# Substitutions in a minibinder against a MoaF-like protein

The target is a MoaF-like domain-containing protein from Veillonellaceae.

Target sequence: MFFDYVKNKKVSVHYESGFAFDIVYPEKDVLQWIPTSDKSLAPSGREHYEVEEVSDKIFYVNWVEETGVVVSQILNFNSNKVLAFMTWNDEKGRGGRASIFHKGTFEIR

Starting binder sequence: GEEEVARILRSGKSDEEKFREIVRLANRLLRRGINLVEMLTSLEVMDSFIEVLGFVAADSPNEENRFVAYRYYVLTRRRAERLRRERLGLPPR

Here is the predicted structure of the unmutated complex.
Amino acid sequence: MFFDYVKNKKVSVHYESGFAFDIVYPEKDVLQWIPTSDKSLAPSGREHYEVEEVSDKIFYVNWVEETGVVVSQILNFNSNKVLAFMTWNDEKGRGGRASIFHKGTFEIR
Amino acid sequence: GEEEVARILRSGKSDEEKFREIVRLANRLLRRGINLVEMLTSLEVMDSFIEVLGFVAADSPNEENRFVAYRYYVLTRRRAERLRRERLGLPPR
């Protein structure tokens, strides 16, 4: 179901923080992301993801990056809104973790 | 490429400014299909960059810079380890 929405498409995500990414889905359960704004400033990645349709056309997408960054993302295809909770190892953070909660929009091409 | 990274790292600029300049370069290279981390060939350059990244990931007042620095830190450390193992004749990790 989710893959039918994104197969052969590019999902362009723009967060209010100024982070922006293009995501493509070369296979079911695989995504590739690349930063598309100077503010995002991260290397690209290829990740295995898990997904659940939590309500009609609202998808909860989860992955762990090579770096150990965990991303929990909501894509709402009804409103084109995206949420992403991202967390990584930081010894000074609560529980040894740091996190960012991004909010934004996406486009499909 | 790597010569520009080395120049920035040898400058008298703060770690935060070095980070910003190198990552801006990385973004420009990525638009050309070049992965800055994988382009590096000098352990000295990698280790110097890792030091800057470690500082920024831990101490930058800018949360977005801490996040970006963390990603580069892990990847650059892994790149350096791959090269060290290769030079010792050890299997890749």

All structures and binding effects described here are computed from models of the complex, not measured.

## R31->S

The binder substitution R31->S leaves predicted binding about the same. Serine gives up a salt bridge from helix 2 to target D38, which appears dispensable here. The starting design remains the current lead.

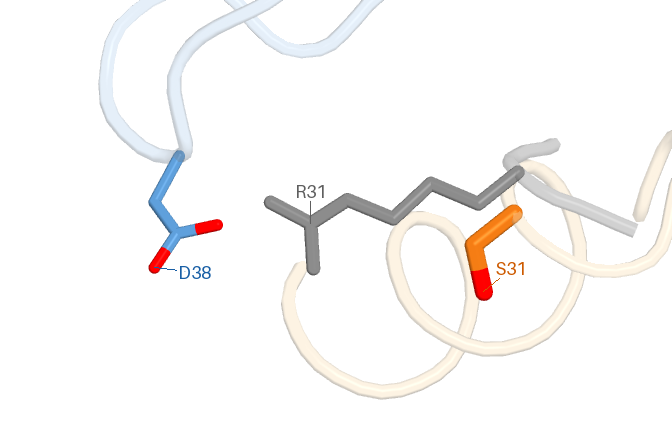
R31->S near target D38, with the old side chain gray, the new one orange and target residues blue. Throughout, dashed lines are the polar contacts of just the one model drawn; the description keeps to bonds found in a majority of the models.

## V23->E

V23->E, also in helix 2, is expected to make little difference. Glutamate rests against target L41 as valine does, perhaps through its methylene groups, and binder F19 also comes to touch that leucine.

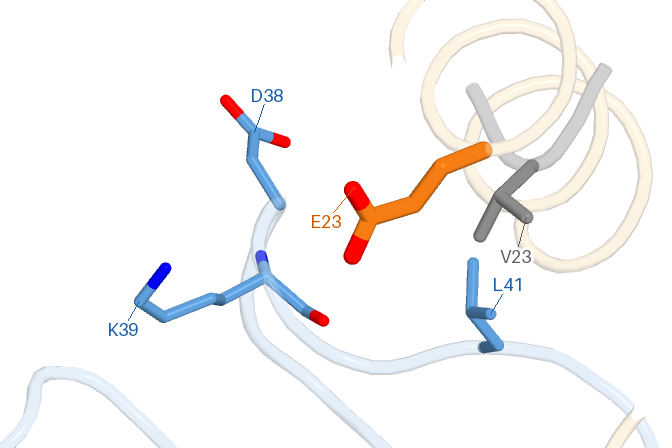
V23->E beside target D38, K39 and L41.

## R78->G

Predicted binding holds steady with R78->G in helix 4. Arginine lies against target E66, forming a salt bridge and a hydrogen bond to its backbone. Glycine keeps none of this, suggesting that these contacts add little overall.

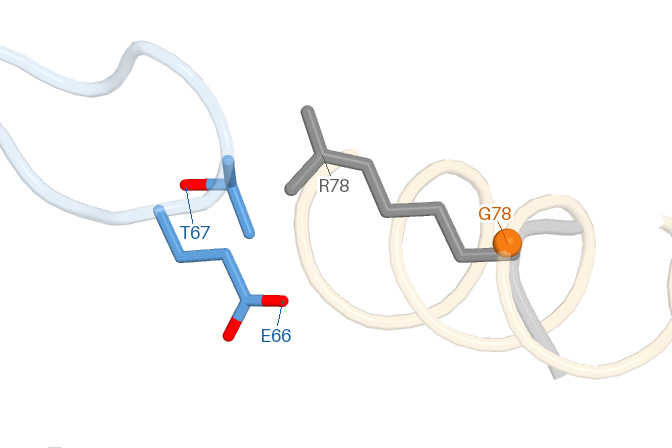
R78->G with target E66 and T67.

## L30->F and E63->D

Together, L30->F and E63->D bring no clear predicted change. In helix 2, phenylalanine keeps leucine's contacts with target I34 and P35 and adds A42 and P43. In helix 4, the shorter acid still meets target I100. Losses elsewhere, including the salt bridge from binder E64 to target K39, may offset the added packing.

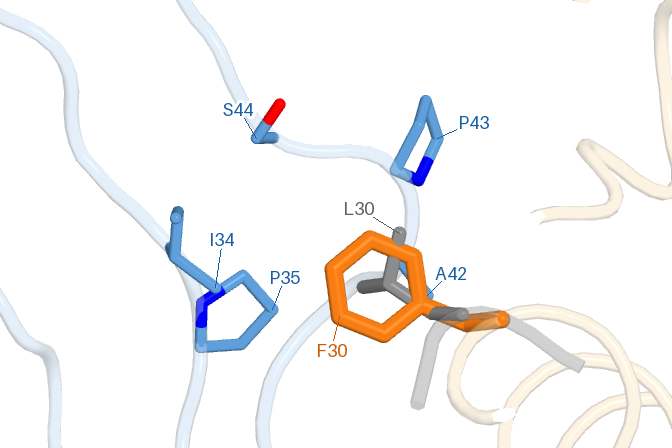
L30->F among target I34, P35, A42 and P43.

## L30->Y and Y72->F

The mutant carrying L30->Y and Y72->F is predicted to bind much like the current lead. Tyrosine at 30 keeps target P35 but trades I34 for A42 and P43. Phenylalanine at 72, in helix 4, retains target A42 and P43 but loses L41.

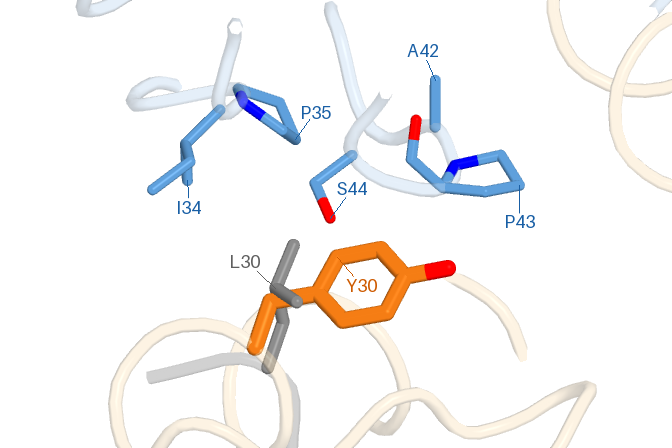
L30->Y among target I34, P35, A42 and P43.

## V68->F

V68->F is expected neither to help nor to hurt. The larger helix 4 side chain reaches beyond target L41 to target F19 and S40. Meanwhile, neighbouring binder F67 leaves target M86 and I100, so hydrophobic packing seems merely redistributed.

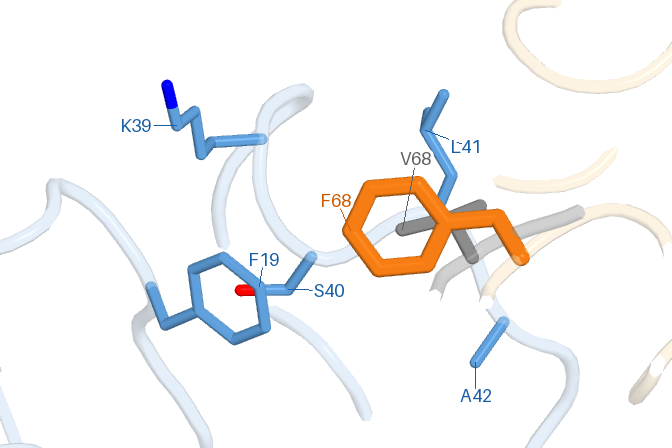
V68->F facing target F19, S40 and L41.

## L30->R

L30->R gives a large predicted gain, and this mutant becomes the current lead. Leucine touches target I34 and P35, whereas arginine lies along P35 and S37 and forms a salt bridge with D38. Its long stem and charged tip plausibly suit a spot where a nonpolar strand meets an acidic loop. Binder A26 also picks up target L41, and binder R66 reaches target K92.

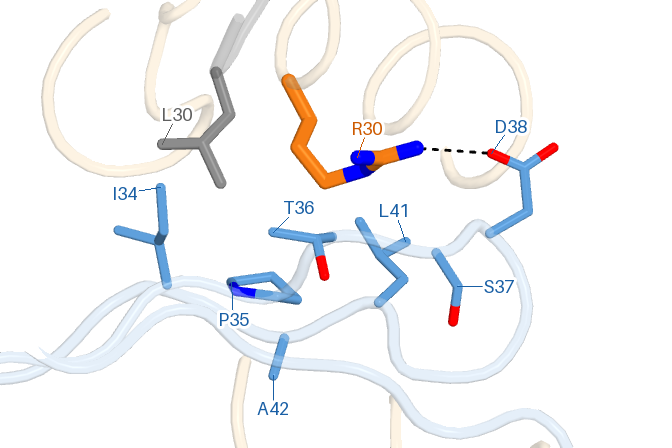
L30->R with target I34, P35, S37 and D38.

## R20->V

Predicted binding is far weaker with R20->V. Neither residue at this helix 2 position touches the target consistently, so direct contacts do not explain the result. Binder A26 and N27 both leave target L41, hinting at an indirect effect on how the helix sits.

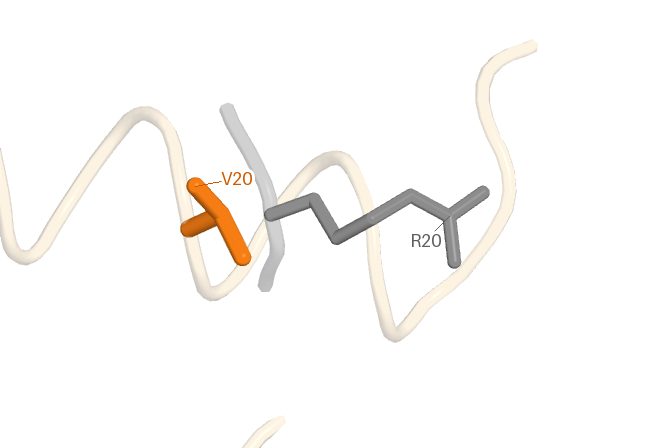
R20->V, with no target residue close enough to draw.

## F67->L

F67->L produces a predicted loss. Leucine preserves this helix 4 position's contacts with target V69 and W88 and even adds I100, but binder R30 loses its salt bridge to target D38. An aromatic ring may fit this hydrophobic patch better, although the local contacts alone do not show it.

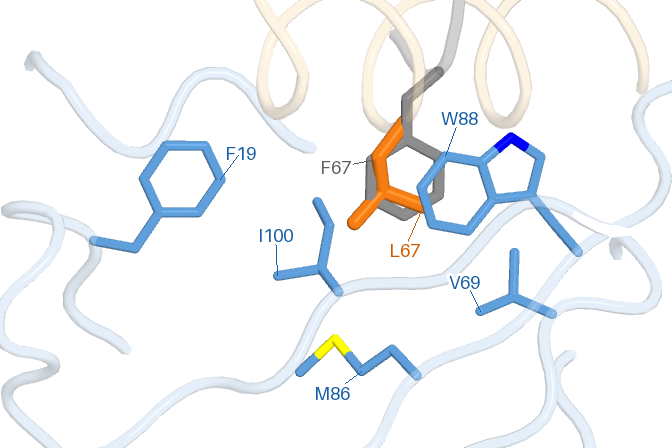
F67->L against target V69, W88 and I100.

## R71->V

R71->V is expected to hurt badly. Arginine extends from helix 4 across target A42, T67 and V69 to form a salt bridge with E65. Valine meets only target A42 and P43, so the loss probably reflects both its shorter reach and its lack of charge.

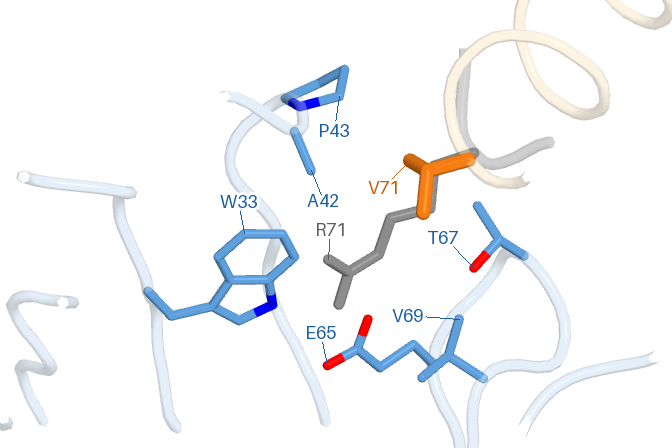
R71->V with target A42, P43, E65, T67 and V69.

## V68->N

A large predicted loss follows V68->N. Valine only grazes target L41 in the current lead, while asparagine sits against it and hydrogen-bonds to the backbone of target K39. Binder A26 and N27, however, lose that leucine. The new bond may not repay the cost of placing a polar amide in nonpolar surroundings.

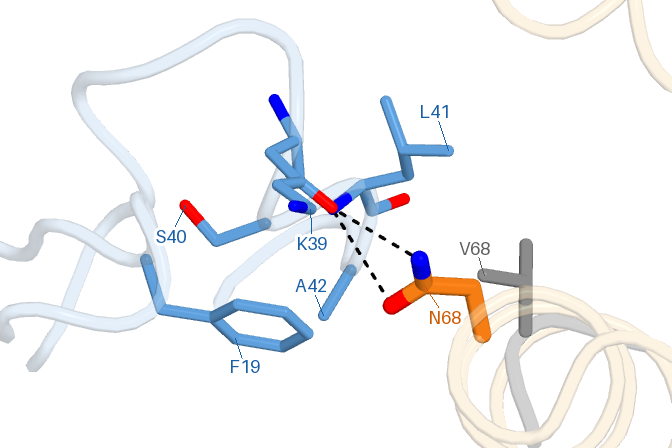
V68->N beside target K39 and L41.

## N27->D and R66->P

Combining N27->D with R66->P makes predicted binding much weaker, and the binder shifts on the target. Aspartate at 27 keeps target L41 but loses D38. Proline at 66 only brushes target W88, forfeiting arginine's contact with K92 and salt bridge with D90. Repulsion from target D38 or distortion of helix 4 by proline could contribute, but neither substitution is tested alone.

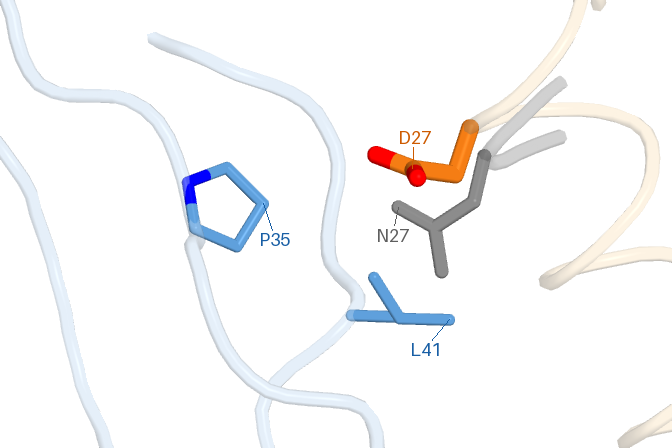
N27->D near target P35 and L41, with the old binder laid onto the new pose.

## V23->A and V68->A

With V23->A and V68->A, predicted binding is stronger, and both join R30 in the current lead. Each alanine sits against target L41, which valine touches from position 23 but only skims from 68. Binder F19 and R20 now reach that leucine too, and binder N27 hydrogen-bonds to the backbone of target S40. Smaller side chains may let this target loop settle closer, though neither substitution can be credited separately.

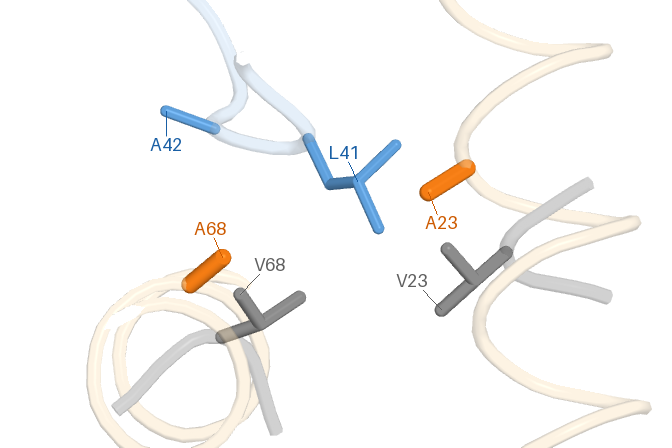
V23->A and V68->A around target L41 and A42.

## R30->F and R71->V

The pair R30->F and R71->V brings a large predicted loss. In the current lead, R30 lies along target I34, P35, P43 and S44, of which phenylalanine keeps I34 and S44. Valine at 71 retains target P43 but loses W33, T67, V69 and the E65 salt bridge. Given its earlier result alone, R71->V could account for much of the damage.

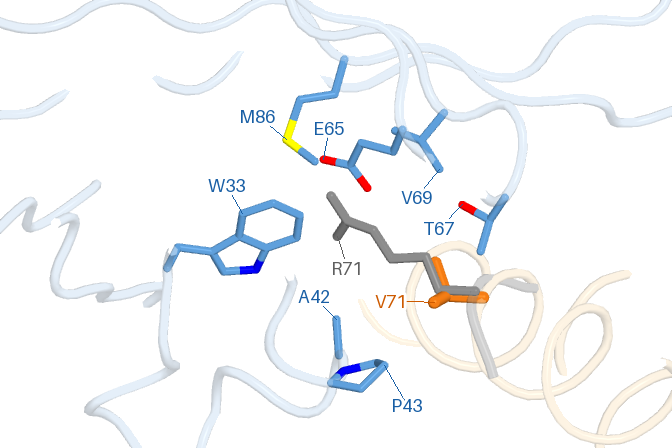
R71->V with target W33, P43, E65, T67 and V69.

## A23->N

A23->N sharply weakens predicted binding. Unlike alanine, asparagine hardly meets target L41. Binder F19 and R20 lose that leucine as well, and binder N27 loses its bond to target S40. Because glutamate is tolerated here in the starting design, a poor fit in the rearranged site seems a likelier cause than polarity alone.

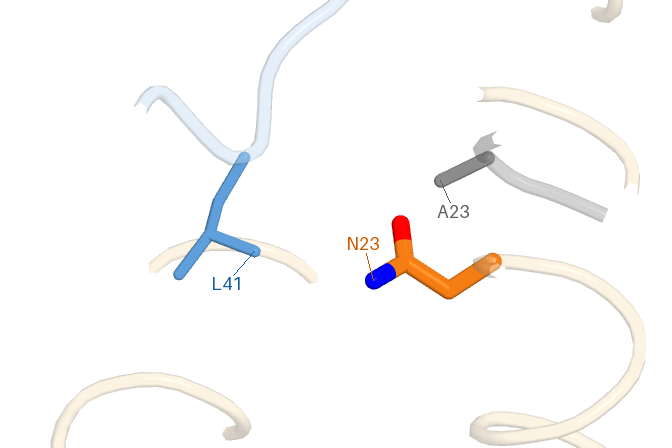
A23->N beside target L41.

## E63->D

On its own, E63->D has no appreciable predicted effect. Both acids touch target I100, suggesting that glutamate's extra length is unnecessary. The current lead keeps E63.

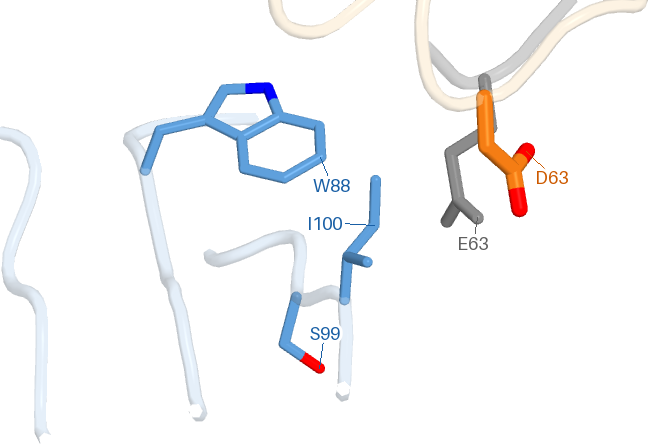
E63->D near target W88, S99 and I100.

## A68->W and V74->E

A68->W with V74->E is expected to hurt severely. In the current lead, alanine contacts target L41 and valine contacts target T67, but the mutant cannot be placed reliably, so its contacts are unknown. Tryptophan may crowd the loop, or glutamate may be repelled by target E65 and E66. Bulk is an uncertain explanation, since the starting design tolerates phenylalanine at 68.

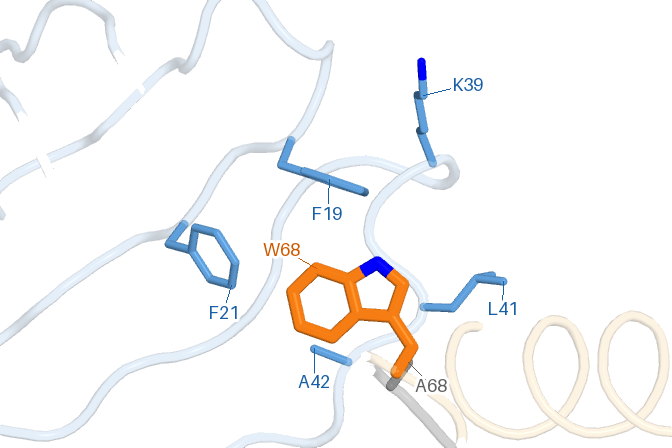
A68->W with target F19, F21, K39, L41 and A42.

## S48->I

Predicted binding is essentially unchanged by S48->I, and the current lead stands. This helix 3 position makes no persistent target contact with either side chain.

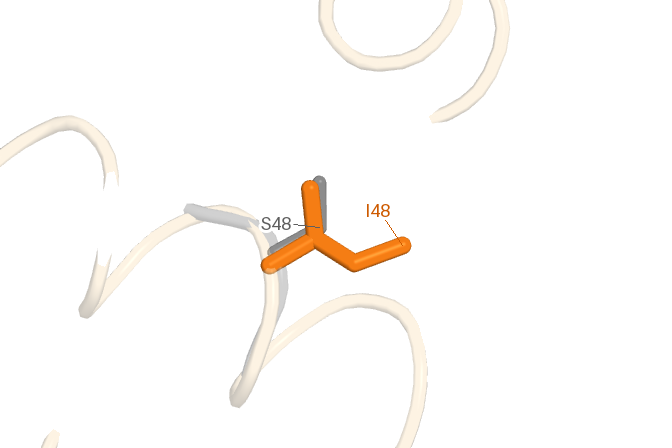
S48->I, with no target residue near enough to draw.

## What the predictions favor

The best design overall carries V23->A, L30->R and V68->A. Its interface is confidently modelled, and its predicted binding is far stronger than that of the starting design.

Final binder sequence: GEEEVARILRSGKSDEEKFREIARLANRLRRRGINLVEMLTSLEVMDSFIEVLGFVAADSPNEENRFAAYRYYVLTRRRAERLRRERLGLPPR

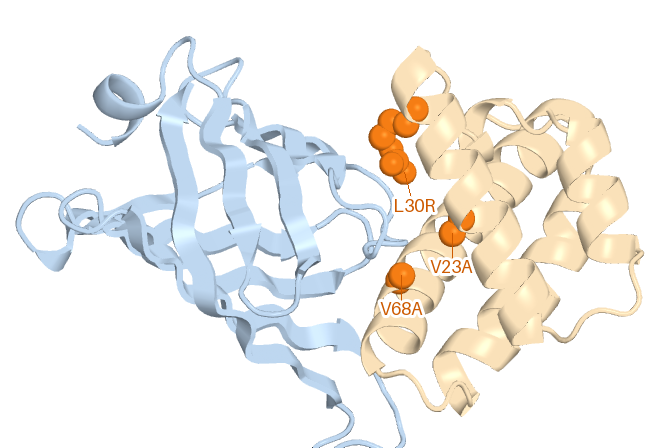
The final complex, with the target pale blue, the binder pale orange and side chains that differ from the start as orange spheres.

On binder helix 4, the predictions favor phenylalanine over leucine at 67, against target V69, M86, W88 and I100, and a long, positive arginine at 71 to pair with target E65. On helix 2, they favor arginine at 30, beside target P35. Its salt bridge to target D38 is absent from the final model, where binder R31 pairs with that acid, so reach may matter as well as charge. Around target L41, the preferred combination is alanine at both binder positions 23 and 68.

In the binder, the predictions argue against valine at 20 or 71, asparagine at 23 or 68, and the pairs N27->D with R66->P and A68->W with V74->E. Positions 31, 48, 63 and 78 tolerate the substitutions tried, while aromatic rings at 30 or 68 bring no predicted gain in these mutants, even when they touch more of the target.